The target was a HEAT repeat domain-containing protein from Nitrospirales.

Target sequence: MYIKTDPKNSEGSSRTLLFHQDPDIRLDAALQLGGDTNRIADQRLALEALTTALEDPCSTVQEAVLQSLMRMSVKNG

Starting nanobody, numbered sequentially along its chain: QVQLQESGGGLVQAGGSLRLSCAVSGISSSNDTMYWYRQAPGKQRELVAIIFFNDIIEYADSAKGRFTISRDNTKNTVYLQMDNLKPEDTAVYYCNALYNLRHYWGQGTQVTVSS

A model of the two together, with the target as the first chain:
Amino acid sequence: MYIKTDPKNSEGSSRTLLFHQDPDIRLDAALQLGGDTNRIADQRLALEALTTALEDPCSTVQEAVLQSLMRMSVKNG
Amino acid sequence: QVQLQESGGGLVQAGGSLRLSCAVSGISSSNDTMYWYRQAPGKQRELVAIIFFNDIIEYADSAKGRFTISRDNTKNTVYLQMDNLKPEDTAVYYCNALYNLRHYWGQGTQVTVSS
């Protein structure tokens, strides 16, 4: 899987993070959403999905969500 | 002040339909992400449907094919059309808006599906 962000992957990763039943798959989606994106719309989609997932019932998913939110904040500052 | 007010809930027999409405005030909902959640007695609140700011729509597996989220930008209102209702759809349904990275909640509307 290539690491560069692909705008079409933000939609799929957001769906996966918010709805997939397997926490390992949700964790991977959270980390992917925190990756680089050049599109403002993809950044907003990622931020909104991650913010919604702060209440994920799995603590390791919550940690990945927080890590991605922090990574996005550093890139913007 | 952001306010959300749900309506359209009620008692319906299995196989029936309901249309929920969420009237939004204090913000324009057309460019914001809007959600429907539900919470059955004794259960955790669950996400049912999303319409994102860019009009991408997603559903929980339990809703897909039976529920439809939509919005009417001229009325600043979000809808959840619920078809082929089942007793397990019985819950309080909540509208939610994400604005400035904060979630705003309505008061909820009760949906009861009898067998």
């Amino acid at each position: 899987m290539y690491i560069k962000t692909d705008p079409k992957n933000s939609e799929g990763s957001s769906r996966t993070l918010l709805f997939h039943q397997d926490p390992d798959i949700r964790l991977d989606a959270a980390l992917q959403l925190g990756g680089d994106t050049n599109r403002i719309a993809d950044q907003r989609l990622a931020l909104e999905a991650l913010t919604t997932a702060l209440e994920d019932p799995c603590s390791t998913v919550q940690e990945a969500v927080l890590q991605s939110l922090m990574r996005m904040s550093v890139k913007n500052g | 002040q952001v306010q959300l007010q749900e309506s359209g809930g009620g008692l319906v027999q299995a196989g029936g339909s309901l249309r929920l409405s969420c009237a939004v005030s204090g913000i324009s909902s057309s460019n914001d992400t809007m959600y429907w959640y539900r919470q059955a007695p004794g259960k955790q609140r669950e996400l049912v449907a999303i319409i994102f700011f860019n009009d991408i729509i997603e559903y929980a597996d339990s809703a897909k094919g039976r529920f439809t989220i939509s919005r009417d930008n001229t009325k600043n209102t979000v809808y959840l059309q619920m078809d082929n209702l089942k007793p397990e759809d019985t819950a309080v349904y909540y509208c939610n808006a994400l604005y400035n990275l904060r979630h705003y909640w309505g008061q909820g509307t009760q949906v009861t599906v009898s067998s």

All structures and binding outcomes described here were computed predictions, not measurements.

The first mutant put serine in place of the binder's His103, a CDR3 residue that lay against target Thr52 and hydrogen-bonded to it. Relative to the running best, then the starting design, it was predicted to bind about the same. The short serine kept no lasting contact, which suggested that the histidine contributed little. The substitution was not carried forward.

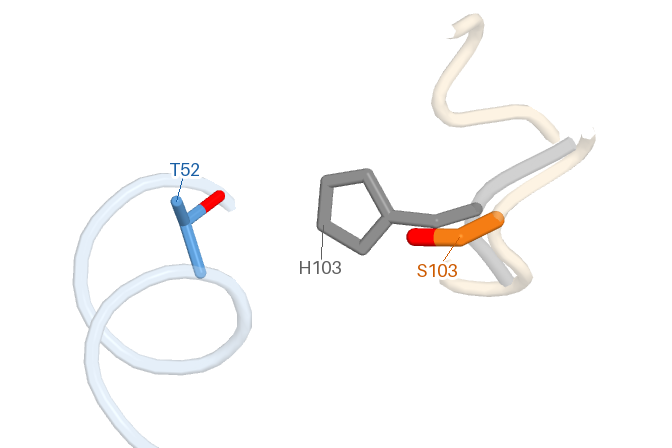
Serine in place of His103 near target Thr52, with the old side chain gray, the new one orange and the target blue. Dashes in these pictures mark polar contacts in a single prediction; some don't hold up in repeat predictions, and the text doesn't count them.

Next came arginine in place of Tyr35, a CDR1 residue that also touched and hydrogen-bonded to target Thr52. The substitution was predicted to disfavor complex formation and was dropped. Arginine kept both interactions, while binder Ile50 gained contact with target Leu18 and binder Leu98 with target Thr51. Binder His103 lost its hydrogen bond, but that had already appeared dispensable, so perhaps a flexible, charged chain simply suited this spot less than an aromatic ring.

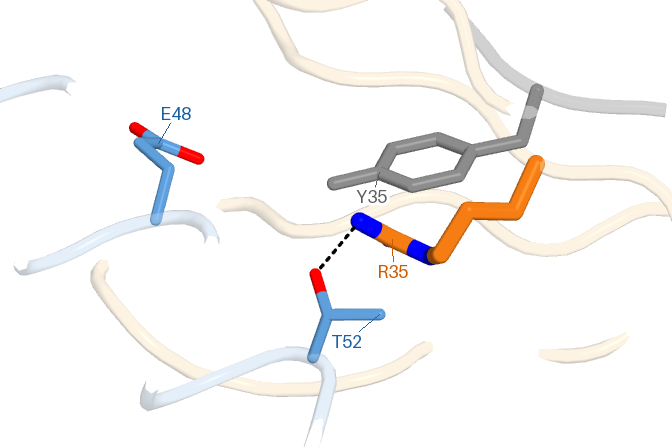
Arginine in place of Tyr35, with target Glu48 and Thr52.

A double mutant carried histidine in place of Asn31 and leucine in place of Phe53. In CDR1, Asn31 had made a backbone hydrogen bond to target Arg44; in CDR2, Phe53 had rested across target Ala41, Arg44, Leu45 and Glu48. The computed consequence was that binding worsened greatly, and the pair was rejected. The nanobody could not be placed reliably, leaving no contacts to interpret and neither substitution singled out.

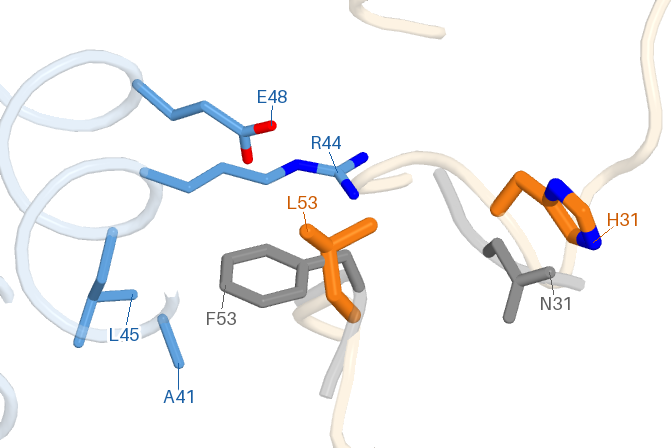
Leucine in place of Phe53 and histidine in place of Asn31, overlaid on the earlier pose, with target Ala41, Arg44, Leu45 and Glu48.

Tyrosine in place of Ile56 changed a CDR2 residue that touched target Glu11. Relative to the running best, this mutant was expected to bind about equally well. Tyrosine met the same glutamate and found no new partner, so its extra bulk apparently added nothing. Isoleucine stayed.

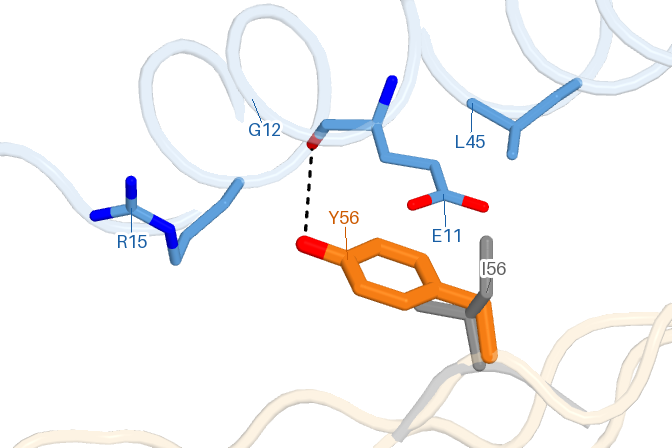
Tyrosine in place of Ile56, with target Glu11, Gly12, Arg15 and Leu45.

Isoleucine in place of Phe53 altered only the binder residue covering the target helix from Ala41 to Glu48. In the prediction it strongly disfavored complex formation, and it was discarded. No dependable bound arrangement emerged. Since isoleucine is also hydrophobic, the broad, flat ring probably mattered, and its loss could also have accounted for the earlier result with leucine.

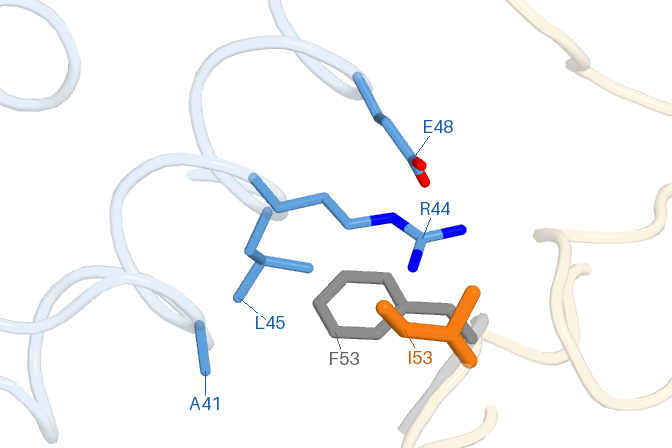
Isoleucine in place of Phe53, overlaid on the earlier pose, with target Ala41, Arg44, Leu45 and Glu48.

Histidine in place of Tyr59 was paired with arginine in place of Leu98. Tyr59, in CDR2, had only grazed target Arg15 and Phe19, whereas Leu98, in CDR3, had leaned on target Glu48. Modelled binding worsened sharply, and neither was kept. The complex had no clear geometry, so a positive charge near the glutamate had not secured it, although the two effects could not be separated.

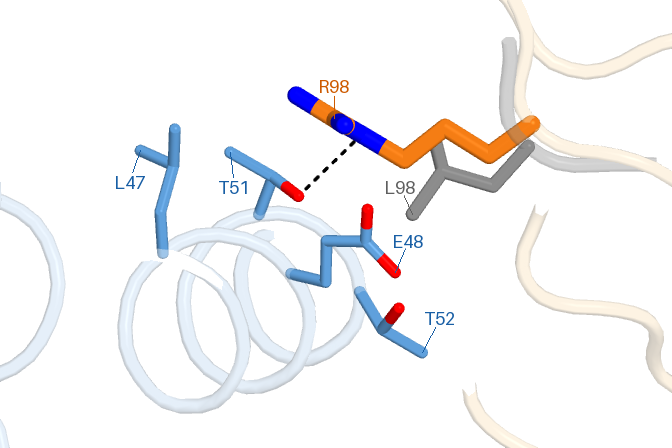
Arginine in place of Leu98, with target Leu47, Glu48, Thr51 and Thr52.

Glutamine in place of Asn31 lengthened the binder residue whose backbone bonded to target Arg44. Compared with the running best, predicted binding was about the same, and asparagine remained. The hydrogen bond survived, presumably because it did not depend on side-chain length.

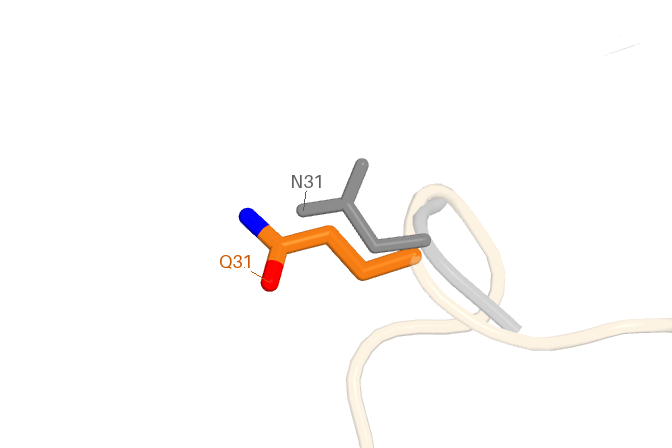
Glutamine in place of Asn31, with no target residue close enough to draw.

Isoleucine in place of Asn31 put a hydrophobic side chain on that same backbone link to target Arg44. This was predicted to disfavor complex formation heavily and was set aside. No trustworthy placement was found. Isoleucine branches right beside the backbone, unlike asparagine or glutamine, and may have distorted the CDR1 loop.

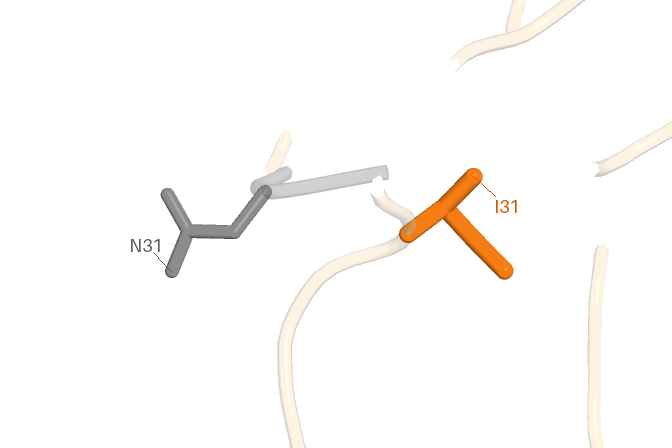
Isoleucine in place of Asn31, overlaid on the earlier pose, with no target residue close enough to draw.

Another mutant combined arginine in place of Ile56 with leucine in place of Glu58, both in CDR2. Ile56 had touched target Glu11, and Glu58 had lain against target Arg15 and Phe19, forming a salt bridge with the arginine. The computed result was far weaker binding, so the running best stood. The bound structure was uncertain. Removing a negative charge and adding a positive one near target Arg15 may have caused repulsion, but neither substitution was isolated.

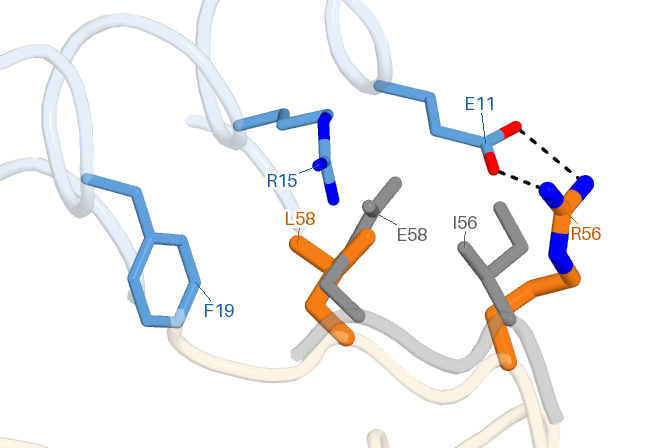
Leucine in place of Glu58 and arginine in place of Ile56, with target Glu11, Arg15 and Phe19.

Aspartate in place of Ile50 came with tyrosine in place of Phe52. These CDR2 residues had contacted target Phe19 and Leu45, respectively. Relative to the running best, the mutant was predicted to bind far worse and was rejected. It settled into no convincing pose. A charge and a hydroxyl would plausibly have been costly to bury against this hydrophobic surface, though the share of each was unknown.

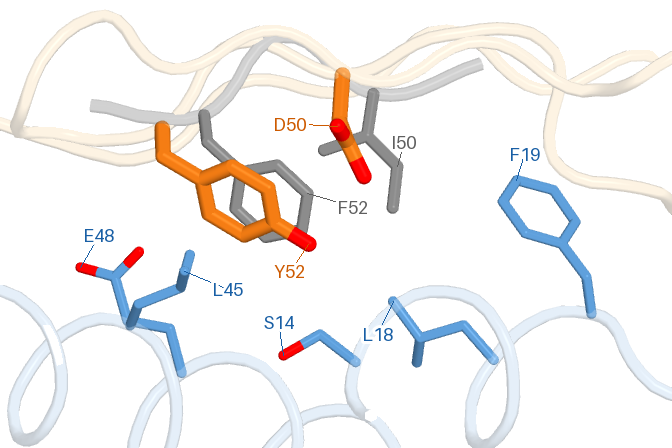
Tyrosine in place of Phe52 and aspartate in place of Ile50, with target Ser14, Leu18, Phe19, Leu45 and Glu48.

Histidine in place of Thr33 and phenylalanine in place of Leu98 changed two binder neighbors of target Glu48: the CDR1 threonine had hydrogen-bonded to it, and the leucine had pressed against it. Together they were expected to disfavor complex formation strongly, and both were dropped. With no reliable structure to inspect, crowding by two larger rings and loss of the hydrogen bond remained only possible reasons.

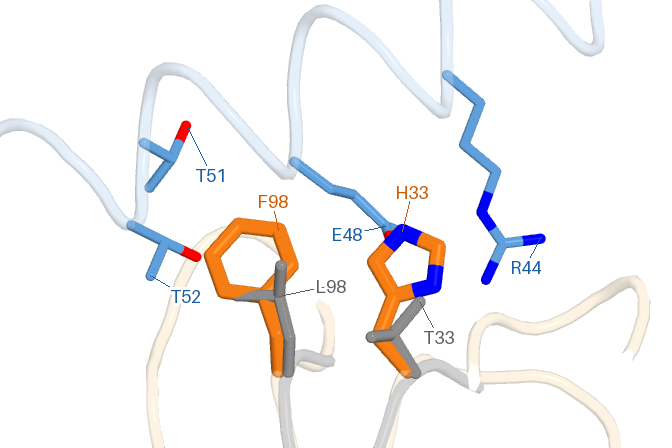
Phenylalanine in place of Leu98 and histidine in place of Thr33, overlaid on the earlier pose, with target Arg44, Glu48, Thr51 and Thr52.

Arginine in place of Phe53 was then joined by alanine in place of Leu98. Both binder residues had touched target Glu48, with the phenylalanine also covering target Ala41, Arg44 and Leu45. Predicted binding fell steeply, and the pair was discarded. The contacts could not be resolved. The result fitted a need for the ring at position 53, although shortening Leu98 may have contributed.

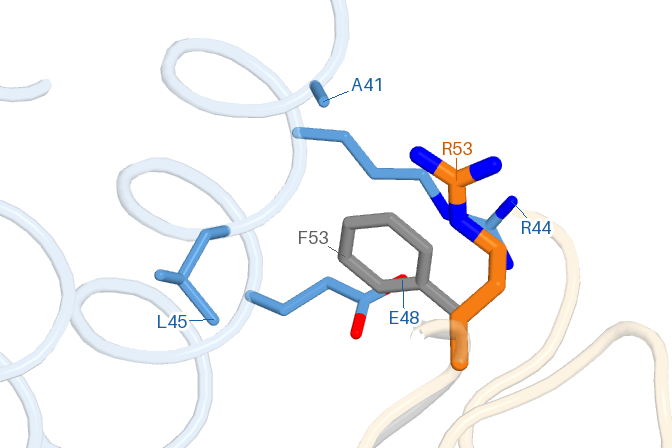
Arginine in place of Phe53, overlaid on the earlier pose, with target Ala41, Arg44, Leu45 and Glu48.

Valine in place of Tyr59 shrank a binder residue that only brushed target Arg15 and Phe19. Against the running best, it was modelled as binding about the same and was not adopted. Valine made a backbone hydrogen bond to target Arg15. The tyrosine ring seemed unimportant, which cast suspicion on the arginine at position 98 in the earlier double mutant without proving it responsible.

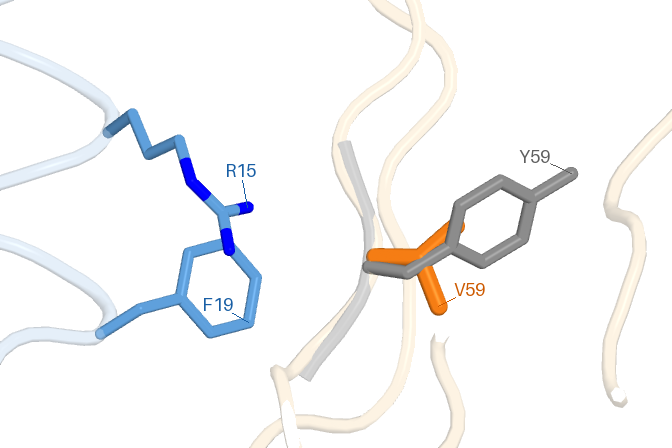
Valine in place of Tyr59, with target Arg15 and Phe19.

Glutamine in place of Glu58 neutralized the binder side chain that lay on target Arg15 and Phe19 and formed a salt bridge with the former. The substitution was predicted to favor complex formation, and this mutant became the running best. Glutamine kept the packing and exchanged the salt bridge for hydrogen bonds to target Ser14 and the backbone of target Glu11. An amide can donate hydrogen bonds where a carboxylate cannot, and these apparently outweighed the lost charge pair.

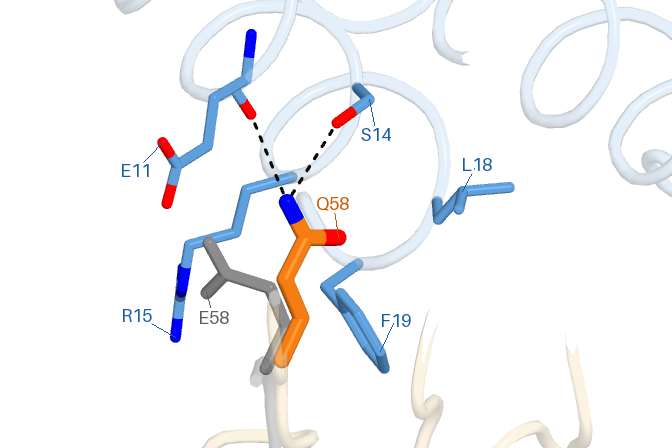
Glutamine in place of Glu58, with target Glu11, Ser14, Arg15, Leu18 and Phe19.

With Gln58 now carried forward, glycine in place of Asn31 removed the side chain from the binder's backbone contact with target Arg44. Computed binding held about level, and asparagine was retained. The hydrogen bond persisted, supporting the idea that this position needed a suitable backbone shape more than any side-chain contact.

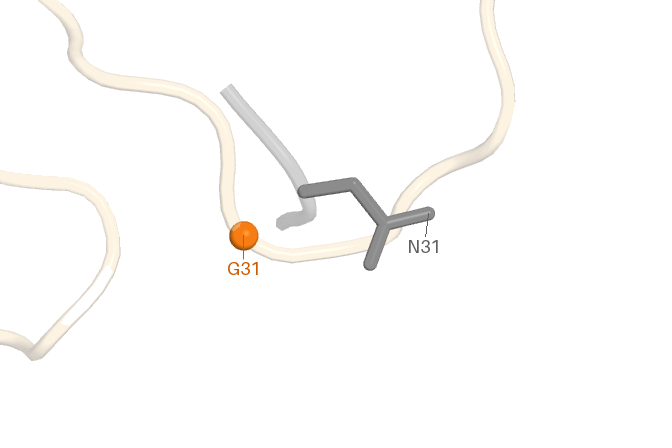
Glycine in place of Asn31, with no target residue close enough to draw.

Valine in place of Ile50 and glycine in place of Leu98 trimmed binder residues that touched target Phe19 and Glu48, respectively. Relative to the running best, the mutant was predicted to bind worse and was not kept. Valine still reached Phe19, but glycine had no stable contact with the target. That made position 98 the likelier cause, though neither substitution was tested alone.

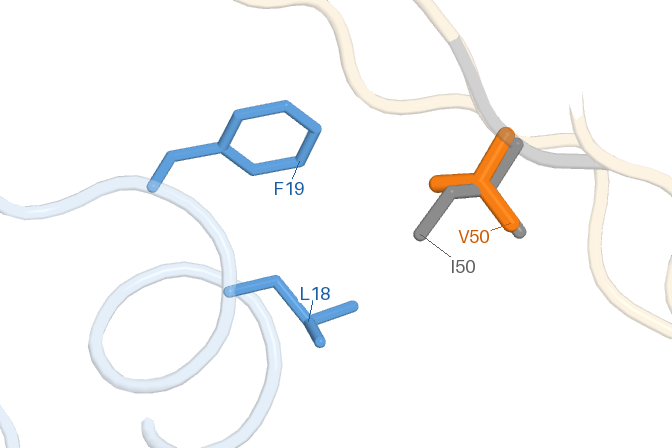
Valine in place of Ile50, with target Leu18 and Phe19.

Tyrosine in place of Leu98 enlarged the CDR3 side chain resting on target Glu48. It was expected to disfavor complex formation, so leucine stayed. Tyrosine kept that contact and added target Thr51, so the contacts did not explain the loss. Leucine's size and shape may simply have fitted better.

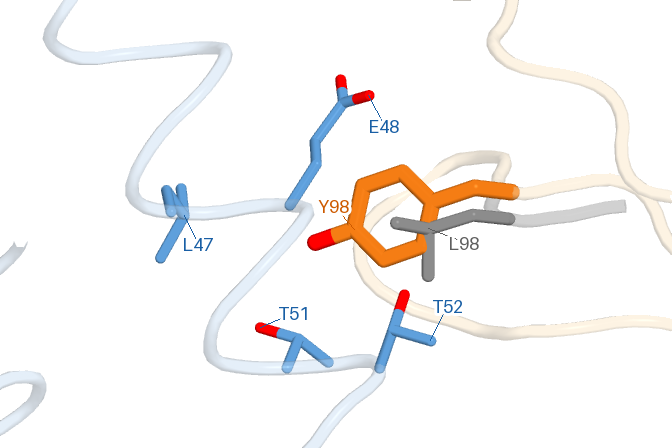
Tyrosine in place of Leu98, with target Leu47, Glu48, Thr51 and Thr52.

Threonine in place of Asp32 was combined with tryptophan in place of Phe52. Asp32, in CDR1, had formed a salt bridge with target Arg44 in the starting design but hardly reached it in the running best, while Phe52, in CDR2, touched target Leu45. The predicted consequence was that binding improved greatly, and the mutant became the running best. Threonine remained at the fringe of Arg44, whereas tryptophan contacted target Leu18, Leu45, Glu48 and Ala49. Its larger ring probably filled a mostly hydrophobic space between the target helices, although the gain could be assigned only to the pair.

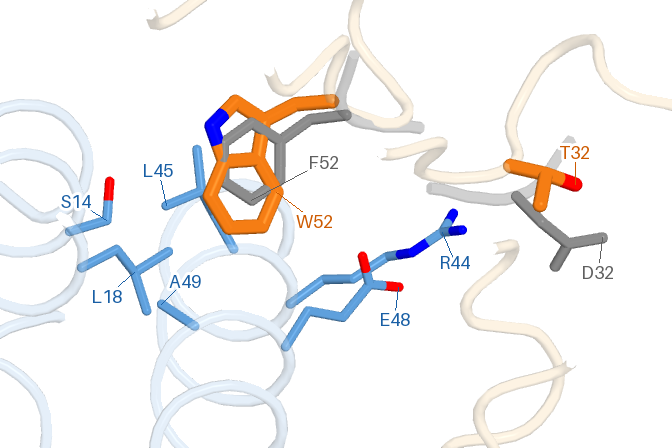
Tryptophan in place of Phe52 and threonine in place of Asp32, with target Ser14, Leu18, Arg44, Leu45, Glu48 and Ala49.

The best design overall thus carried threonine in place of Asp32, tryptophan in place of Phe52 and glutamine in place of Glu58. It was predicted to bind far better than the starting nanobody, with a confidently modelled interface.

Final sequence: QVQLQESGGGLVQAGGSLRLSCAVSGISSSNTTMYWYRQAPGKQRELVAIIWFNDIIQYADSAKGRFTISRDNTKNTVYLQMDNLKPEDTAVYYCNALYNLRHYWGQGTQVTVSS

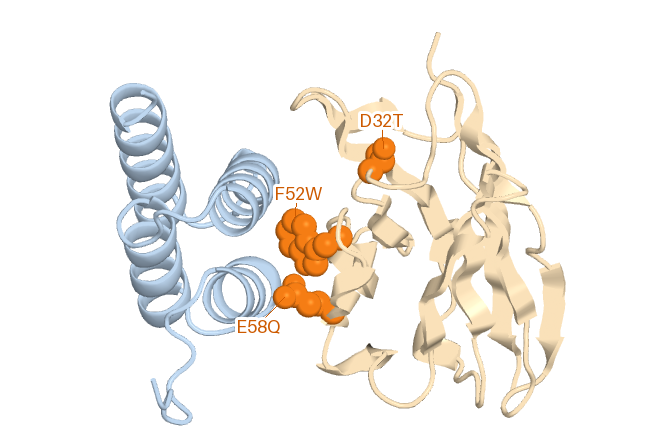
The whole final complex, with the target pale blue, the binder pale orange and the side chains that differ from the start as orange spheres.

The predictions favored a binder that covered the target's helices with aromatic and aliphatic side chains, chiefly from CDR2. Phenylalanine at binder position 53 lay across target Arg44, Leu45 and Glu48, and every mutant lacking it fared far worse. Tryptophan at 52, introduced together with threonine at 32, spanned target Leu18 and Leu45, while binder Leu47 and Ile50 gave target Phe19 hydrophobic partners. At binder position 98, no mutant with a replacement matched leucine.

Around this core, the predictions favored neutral hydrogen-bonding residues on the binder: glutamine at 58 for target Glu11 and Ser14, and tyrosine at 35 for target Thr52. Binder Thr33 kept its bond to target Glu48, and framework Arg45 and Asp61 kept salt bridges to target Glu55 and Arg15, though none of these three was tested alone. Binder positions 56, 59 and 103 each tolerated a substitution without benefit.

The changes to avoid in the binder, by these predictions, were loss of the ring at 53, isoleucine at 31, arginine at 35, a bulkier or much smaller residue at 98 and, less certainly, polar groups at 50 and 52 or added positive charge near target Arg15.